# Mutating an antibody Fv against ribosomal protein uS17

Target, small ribosomal subunit protein uS17 from Pseudomonadota: MTTTSENKLTRKTLGTVTSDKMQKSATVLVERKIKHPVYGKYIKKSNKIHVHDELNVCQVGDTVLIEECAPISKTKSWKLSKVISDNSKGQEQ

Starting Fv: VH: EVQLQQSGPELVKPGASVKMSCKASGYELAGYRMHWNKQSHGKSLEWIGYIFQLYDLIGYNHKFKGKATLTVDKSSSTAYMDVRTLTSEDSAVYYCGRQYKRVLEYWGQGTTLTVSS VL: DVLMTQTPLSLPVSLGDQASISCRSSQTLQDSNGENFLEWYLQKPGQSPKLLIYKGSNRASGVPDRFSGSGSGTDFTLKISRVEAEDLGVYYCFQNFHKPLTFGGGTKLEIK

Here is the predicted structure of the unmutated complex.
């Protein structure tokens, strides 16, 4: 069953935690593919997003799902939705 | 204060299974990764795996996949490890440990498992 | 798997000596921000391991300043400036960067 909150769709994306040093915050690297405006080929772009981590559960290397939320601060309008895996590199089989 | 209290020593026969416990106090168990490590007598430590209950994440060292099973009962703040099909090679001291921000700081006192016929 | 090689395997000392223990990893333990995910532990006879150093060079709470960690990437060193009786035991390095997580083989610090 999907959520019944049909009047609001929150934007969610995957990323990798690159910093976990601050209380209740993490920096998450999000990669996207965009079409080059001149050559038409797809290229990778990446952004670092400041993410609210209320429970202090993010750690460097985690793959996380983040979602947009009402601004928590001037620089944070994303929050942690879910930790997907720990360590994006060398993941155990 | 953070404390990890492990269950007492076990003496079991080959072929049996054992379930050992690690009771956490002083913090919310489900919100931290709990690791398990094995130390055979006179040898170094081997990482078994971890469990992160909040997001239903479990990771196993490939060497222990199918051998060890990690669970958490959050109502009793207790982590468990079930080790199956025991042989003498499973005789060791087993430690639980709490990780925070990729640092494995707090360890239990260890559970000694002896597998003997 | 990342191999963690400690040298020496045994380090006999007199009390008050300086001691130096090496740990070398088969892969870098340094992330893109320059942090090193290498820990040092001391295990005294009959006890669980105790954290001494985390992230290569940071002393854990309550650890005397005679312990220092250094190094980066693949090469790490633990130094004890003046060995005391309570420092005797087996020292382990541990990497928390690549799965599976792995320990070094240990270095026994013992009286000459």
């Amino acid at each position: 069953m999907t959520t019944t909150s049909e009047n609001k769709l929150t934007r969610k994306t995957l990323g990798t935690v690159t910093s976990d040093k601050m209380q209740k915050s993490a920096t998450v690297l999000v990669e996207r593919k965009i079409k080059h405006p001149v050559y038409g080929k797809y290229i990778k772009k990446s952004n670092k997003i400041h993410v609210h981590d209320e429970l202090n559960v993010c750690q460097v290397g985690d793959t996380v799902l983040i979602e947009e939320c009402a601004p928590i601060s001037k620089t944070k309008s994303w929050k942690l939705s879910k930790v997907i895996s720990d360590n994006s590199k060398g993941q155990e089989q | 204060e953070v404390q990890l209290q492990q269950s007492g020593p076990e003496l079991v026969k080959p072929g049996a299974s054992v379930k050992m416990s690690c009771k956490a106090s002083g913090y919310e168990l489900a919100g931290y990764r709990m690791h398990w490590n094995k130390q055979s007598h006179g040898k170094s430590l081997e990482w078994i795996g971890y469990i992160f209950q909040l997001y239903d994440l479990i990771g196993y060292n490939h060497k222990f996949k199918g051998k060890a099973t990690l669970t958490v009962d959050k109502s009793s703040s207790t982590a468990y490890m079930d080790v199956r099909t025991l042989t003498s090679e499973d005789s060791a001291v087993y430690y639980c440990g709490r990780q925070y921000k990729r640092v494995l700081e707090y360890w239990g006192q260890g559970t000694t498992l002896t597998v003997s016929s | 798997d990342v191999l963690m090689t400690q040298t020496p395997l045994s380090l006999p000392v007199s009390l008050g000596d300086q001691a130096s223990i090496s740990c070398r990893s088969s892969q870098t333990l340094q992330d893109s921000n320059g942090e090193n995910f290498l820990e040092w532990y001391l295990q005294k006879p009959g006890q669980s391991p105790k954290l001494l150093i985390y992230k290569g060079s940071n002393r854990a709470s309550g650890v005397p300043d005679r312990f220092s960690g250094s190094g980066s990437g693949t090469d790490f060193t633990l130094k004890i400036s003046r060995v005391e009786a309570e420092d005797l035991g087996v020292y382990y390095c541990f990497q928390n960067f690549h799965k599976p997580l792995t320990f070094g083989g240990g270095t026994k610090l013992e009286i000459k």

The site covered target strand residues T18, K48, D62 and L80–S85, and loop residues D20–M22, L55–V60 and D86–G90. Numbering runs sequentially along each chain, without an antibody scheme.

All structures and outcomes were computed from predicted interfaces, not measured. Each mutant was compared with the reference, the best design so far, initially the starting Fv.

## Heavy-chain K to R at position 101, light-chain N to L at position 33

Heavy-chain K101 lay against target D20 and hydrogen-bonded to the C58 backbone; light-chain N33 bonded to the T18 backbone. In the reference, this pair seemed very unfavorable to predicted binding. No reliable pose emerged. Arginine may have been too bulky, and leucine cannot replace asparagine's hydrogen bond.

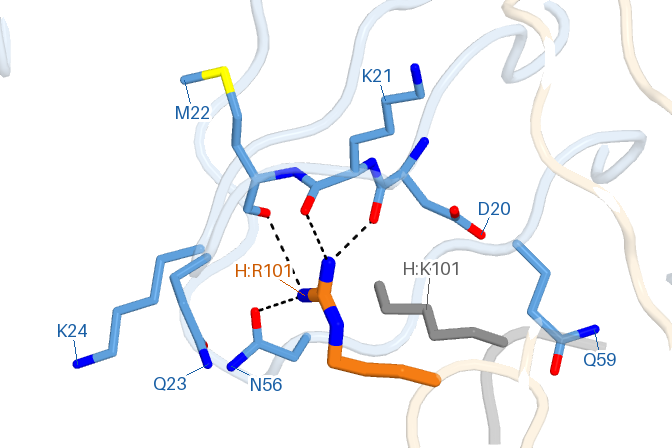
Heavy-chain K to R at position 101 near target D20 and N56, with the old side chain gray, the new orange and target residues blue. Only one of the repeated predictions is pictured each time, with dashes for its possible hydrogen bonds; the description keeps to bonds found in a majority of the models.

## Heavy-chain Y to L at position 55, light-chain K to R at position 55

Heavy-chain Y55 rested on target K82 and V83, while light-chain K55 grazed D20. The predicted verdict was a severely impaired binder. Its placement was uncertain; losing the broad aromatic face may have mattered.

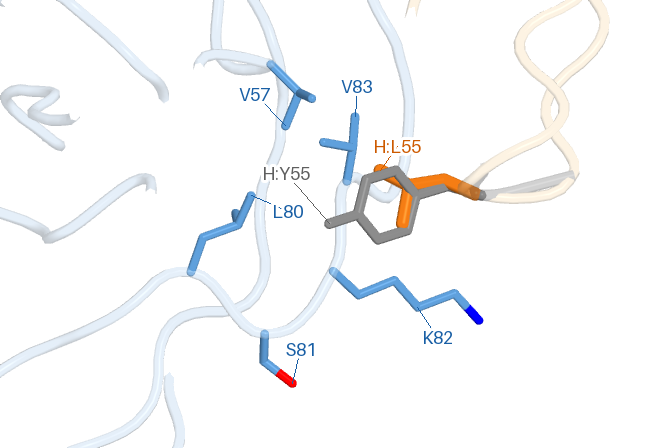
Heavy-chain Y to L at position 55, overlaid on the reference pose near target K82 and V83.

## Heavy-chain R to T at position 102, light-chain N to L at position 33

Heavy-chain R102 packed against target Q59 and hydrogen-bonded to it and the V60 backbone; light-chain N33 bonded to T18. With both mutations, the modelled complex was weaker. The pose shifted: T102 kept only the Q59 packing, L33 met target S19, and heavy-chain K101 left D20 and C58. Lost hydrogen bonds probably outweighed a new one from heavy-chain Y100 to N56.

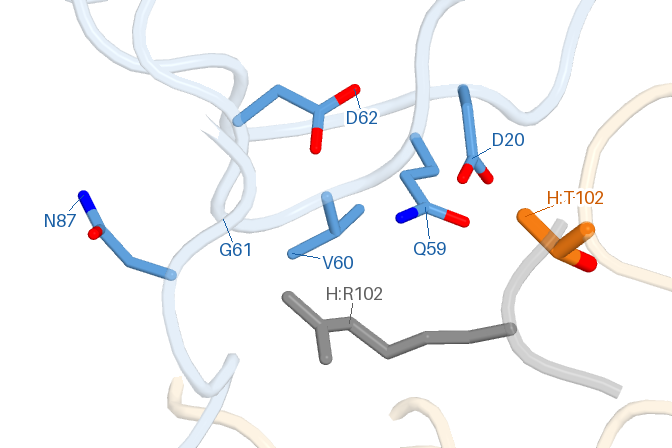
Heavy-chain R to T at position 102 near target Q59 and V60.

## Heavy-chain R to Y at position 33 and L to V at position 57

R33 lay along target Q59 and formed a salt bridge with D62, while L57 covered V83–S85. Predicted binding was much lower, with no dependable pose. Tyrosine lacks the charge and valine has less reach, so either could have contributed.

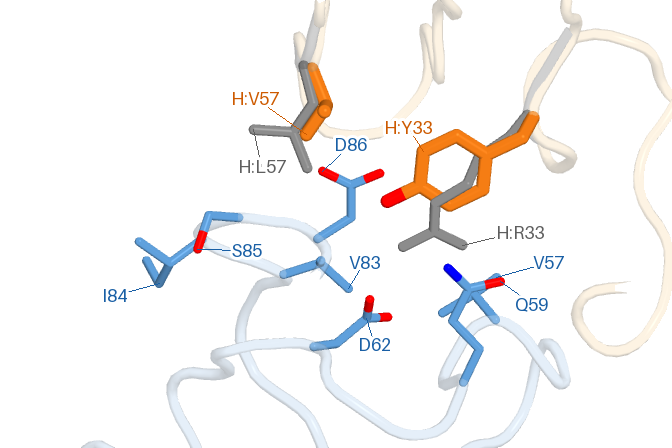
Heavy-chain R to Y at position 33 and L to V at position 57, overlaid near target D62 and V83–S85.

## Heavy-chain G to A at position 31 and Y to L at position 100

G31 brushed target V57, and Y100 leaned on N56. These mutations seemed inconsequential for predicted binding. A31 also grazed L55, and L100 retained the N56 contact, suggesting a ring was optional. New heavy-chain Y32 contacts with L55 and V57 perhaps offset lost hydrogen bonds to C58 and Q59.

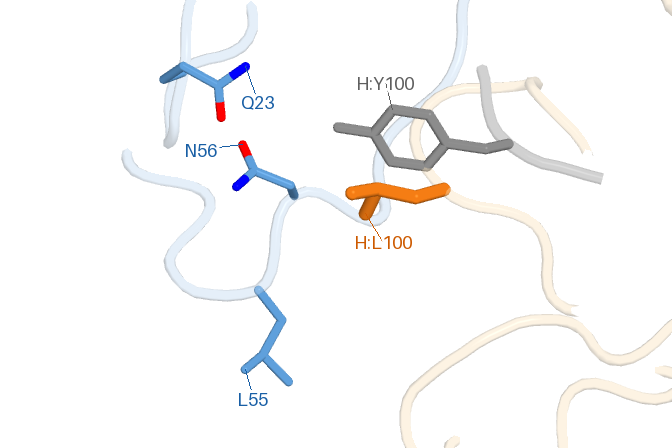
Heavy-chain Y to L at position 100 near target N56.

## Heavy-chain G to R at position 59 and K to Y at position 101

G59 barely reached target E92; K101 engaged D20 and C58. The computed verdict was a greatly impaired binder, without a trustworthy pose. Tyrosine removed a positive charge beside acidic D20, though arginine may also have crowded the space around position 59.

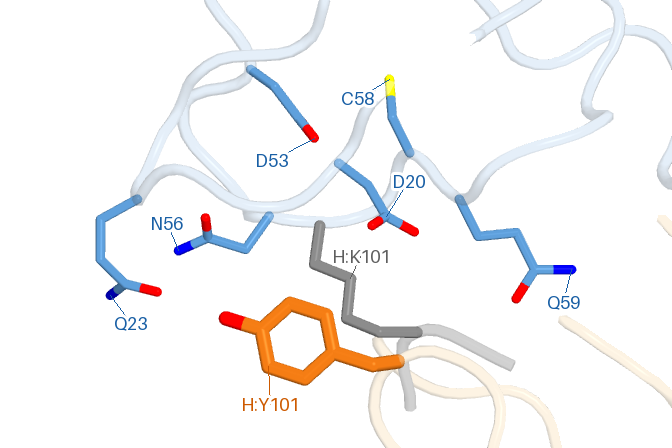
Heavy-chain K to Y at position 101, overlaid near target D20 and C58.

## Heavy-chain R to L at position 33 and Y to T at position 100

R33 paired with target D62, and Y100 touched N56. With these substitutions, the predicted complex was far weaker and its geometry unresolved. Losing the salt bridge was again a plausible cause, inseparable here from the threonine's effect.

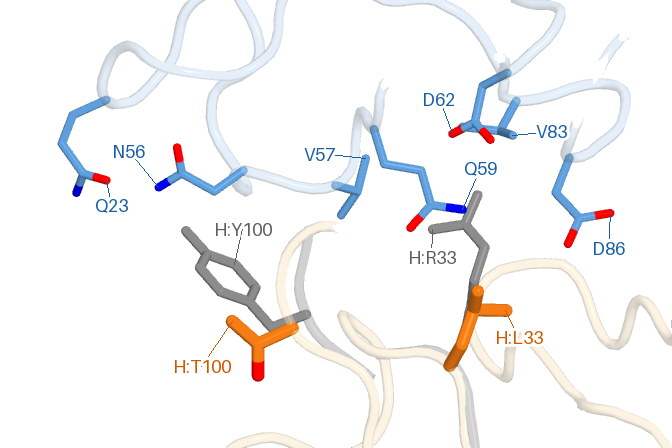
Heavy-chain R to L at position 33 and Y to T at position 100, overlaid near target D62 and N56.

## Heavy-chain R to Q at position 102, light-chain H to S at position 98

Heavy-chain R102 held target Q59 and V60; light-chain H98 had no consistent contact. Predicted binding held steady. Q102 packed against Q59 and hydrogen-bonded to D20, while S98 bonded to S88. These gains may have balanced the lost V60 bond and heavy-chain K101's departure from D20 and C58.

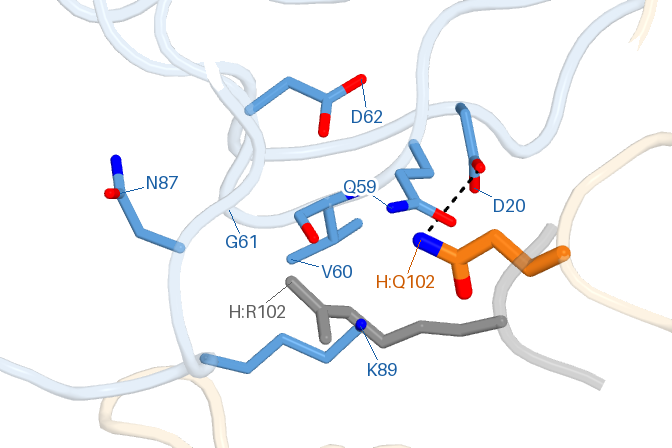
Heavy-chain R to Q at position 102 near target D20 and Q59.

## Heavy-chain R to L at position 33 and F to I at position 52

R33 contacted target Q59 and D62, and F52 sat against V57 and V83. This combination appeared highly unfavorable to modelled binding. No convincing pose formed, perhaps because both a salt bridge and a ring spanning two valines were gone.

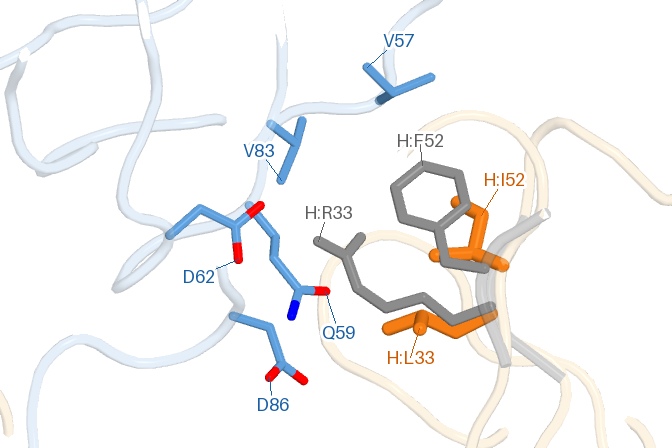
Heavy-chain R to L at position 33 and F to I at position 52, overlaid near target D62, V57 and V83.

## Heavy-chain F to Y at position 52 and Y to H at position 100

F52 covered target V57 and V83, while Y100 met N56. The prediction was a badly impaired binder with no settled pose. A hydroxyl may have suited the nonpolar valines poorly, but histidine could equally have been responsible.

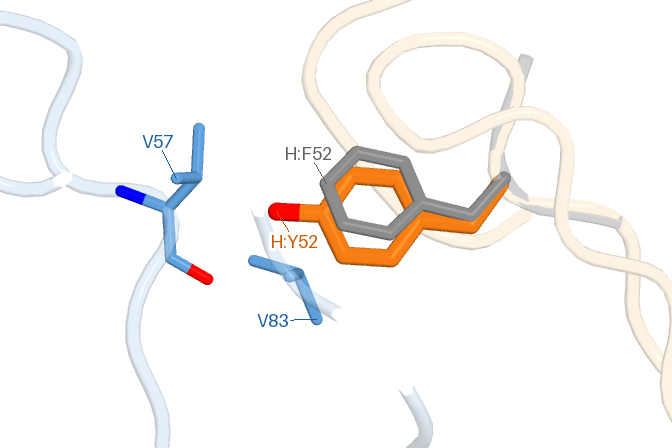
Heavy-chain F to Y at position 52, overlaid near target V57 and V83.

## Heavy-chain Y to W at position 50, light-chain F to L at position 97

Heavy-chain Y50 packed against and hydrogen-bonded to target D86; the light-chain F97 backbone bonded to N87. With both replaced, the computed complex was much weaker and could not be placed reliably. Leucine could in principle keep a backbone bond, so tryptophan's bulk was one suspect.

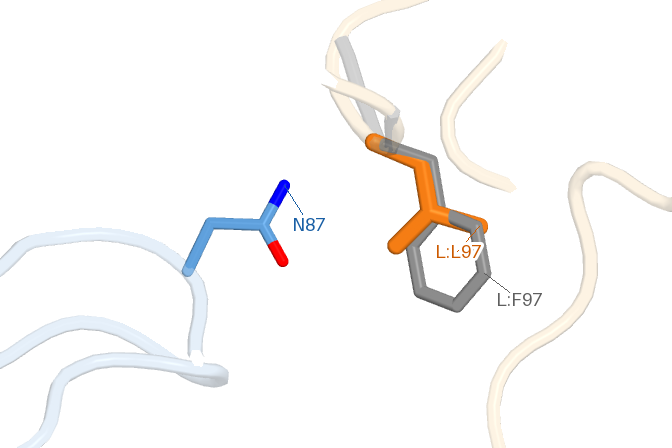
Light-chain F to L at position 97, overlaid near target N87.

## Heavy-chain L to R at position 57 and Y to F at position 100

L57 lay across target V83–S85, and Y100 against N56. Expected binding was far lower, and the pose was indeterminate. Putting a charge on a largely hydrophobic strand surface seemed the likelier problem.

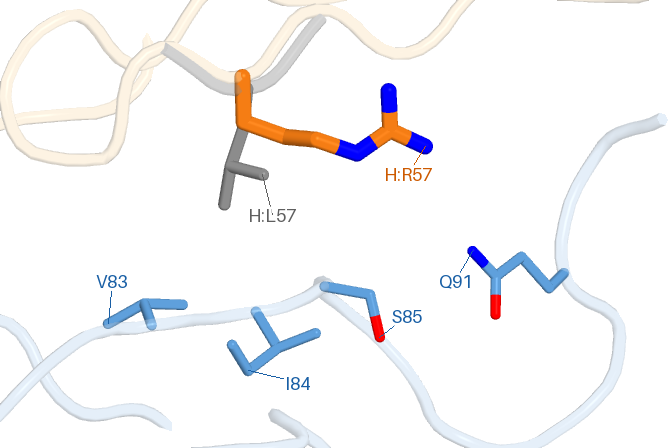
Heavy-chain L to R at position 57, overlaid near target V83–S85.

## Heavy-chain G to L at position 31, light-chain L to V at position 29

Heavy-chain G31 skimmed target V57; light-chain L29 made no lasting contact. The pair seemed strongly favorable to predicted binding and became the reference. L31 only grazed L55 and V57, V29 stayed off the target, and heavy-chain K101 gained a bond to the N56 backbone. These contacts did not explain so large a gain.

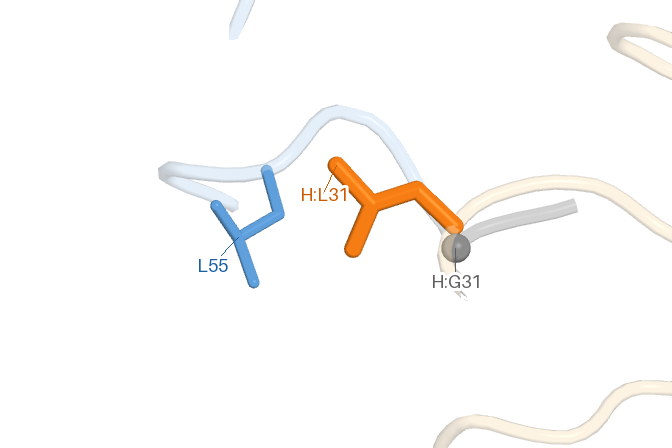
Heavy-chain G to L at position 31 near target L55.

## Heavy-chain Y to S at position 100 and R to G at position 102

Y100 now only brushed target Q23 and N56, while R102 still held Q59 and V60. The modelled verdict was a heavily impaired binder. S100 lost contact, G102 scarcely reached Q59, and K101 released D20, N56 and C58. Shrinking both neighbors may have left this lysine's loop too flexible.

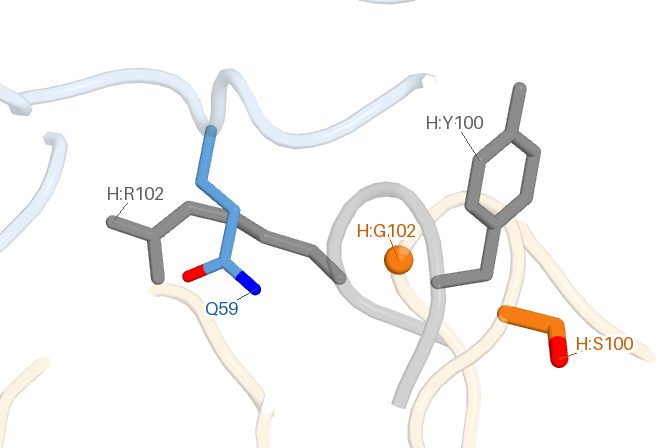
Heavy-chain Y to S at position 100 and R to G at position 102 near target Q59, with the reference overlaid on the new pose.

## Heavy-chain Q to N at position 99 and Y to F at position 100

Q99 hydrogen-bonded to target Q59, and Y100 grazed Q23 and N56. With these mutations, the predicted complex was tighter, and both were carried forward. N99 had no stable contact, F100 brushed N56, and R102 lost its Q59 bond. K101 traded bonds to the N56 and C58 backbones for the D20 backbone and N56 side chain, possibly a better seat for its amine.

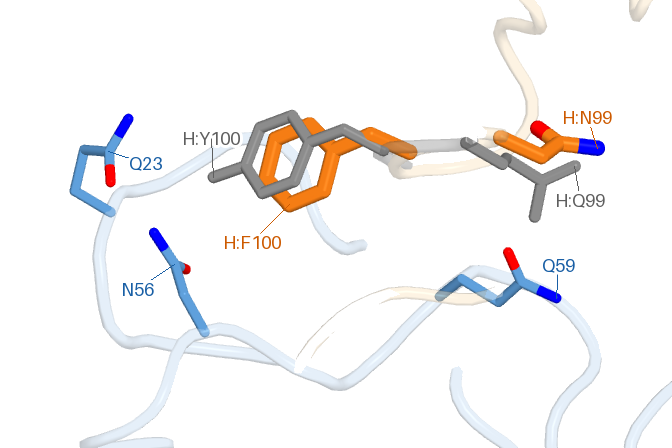
Heavy-chain Q to N at position 99 and Y to F at position 100 near target Q59 and N56.

## Heavy-chain Y to L at position 55, light-chain F to Y at position 97

Heavy-chain Y55 rested on target K82 and V83; light-chain F97 now lacked a persistent contact. Computed binding was much lower. L55 touched V57 and V83 but missed K82, while Y97 met K89. Despite new hydrogen bonds to D86 and K48, heavy-chain L57 lost I84 and light-chain K99 lost its D86 salt bridge. Both mutants carrying heavy-chain L55 fared poorly, suggesting the ring helped seat this strand.

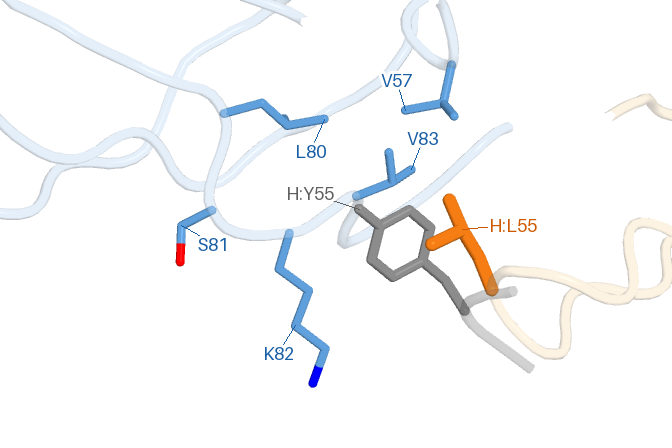
Heavy-chain Y to L at position 55 near target V57, K82 and V83.

## Heavy-chain Y to F at position 50 and R to S at position 102

Y50 now only packed against target D86. R102 touched Q59, bonded to the V60 backbone and formed a salt bridge with D86. The mutations seemed favorable to predicted binding and were kept. F50 preserved the packing, while S102 hydrogen-bonded to K89 and, through its backbone, to Q59. Heavy-chain R33 took up a D86 salt bridge, N99 bonded to Q59, and light-chain F37 met K89. Removing arginine perhaps made room for that target lysine.

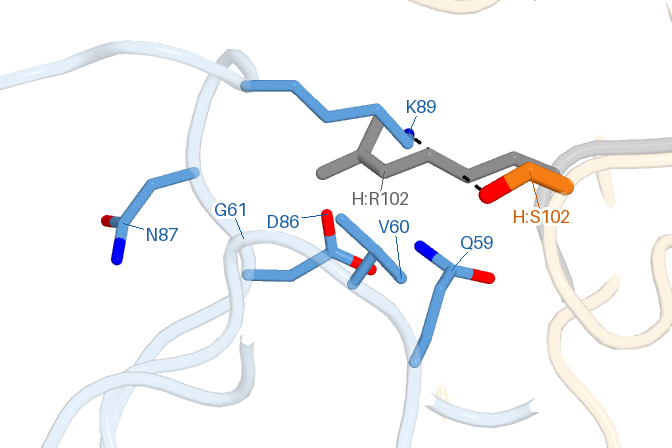
Heavy-chain R to S at position 102 near target Q59, D86 and K89.

## The resulting design and the target's preferences

This last mutant was the best overall, with a confidently modelled interface and far better predicted binding than the start. It carried heavy-chain L31, F50, N99, F100 and S102, and light-chain V29.

Final Fv: VH: EVQLQQSGPELVKPGASVKMSCKASGYELALYRMHWNKQSHGKSLEWIGFIFQLYDLIGYNHKFKGKATLTVDKSSSTAYMDVRTLTSEDSAVYYCGRNFKSVLEYWGQGTTLTVSS VL: DVLMTQTPLSLPVSLGDQASISCRSSQTVQDSNGENFLEWYLQKPGQSPKLLIYKGSNRASGVPDRFSGSGSGTDFTLKISRVEAEDLGVYYCFQNFHKPLTFGGGTKLEIK

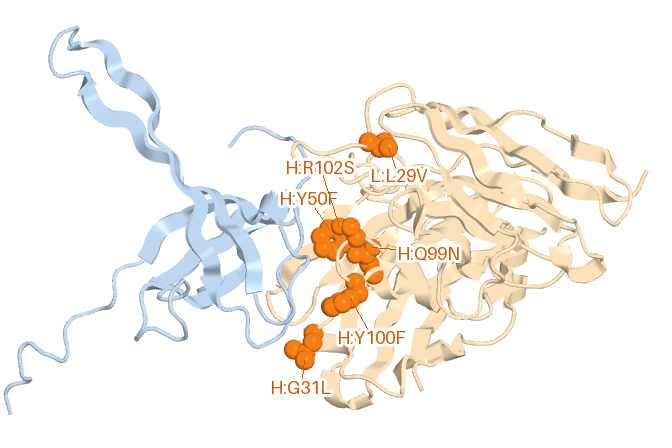
The final complex, with the target pale blue, the binder pale orange and mutated side chains as orange spheres.

Because mutations came in pairs, single-position preferences remained inferences. The predictions favored positive charges facing the target's acids: heavy-chain R33 at D62 and D86, heavy-chain K101 at D20, and light-chain K99 at D86. They also favored heavy-chain F52, Y55 and L57 as aromatic and aliphatic cover for V57 and K82–S85, with light-chain F37 and F97 against K89.

Elsewhere on the heavy chain, the favored combination had leucine at 31, phenylalanine at 50, asparagine at 99 and serine at 102 hydrogen-bonding to Q59, and a sizeable hydrophobic residue at 100 beside N56. The predictions argued against replacing heavy-chain R33, F52, Y55, L57 or K101, even conservatively, against shrinking positions 100 and 102 together, and against giving up light-chain N33's hydrogen bond to T18.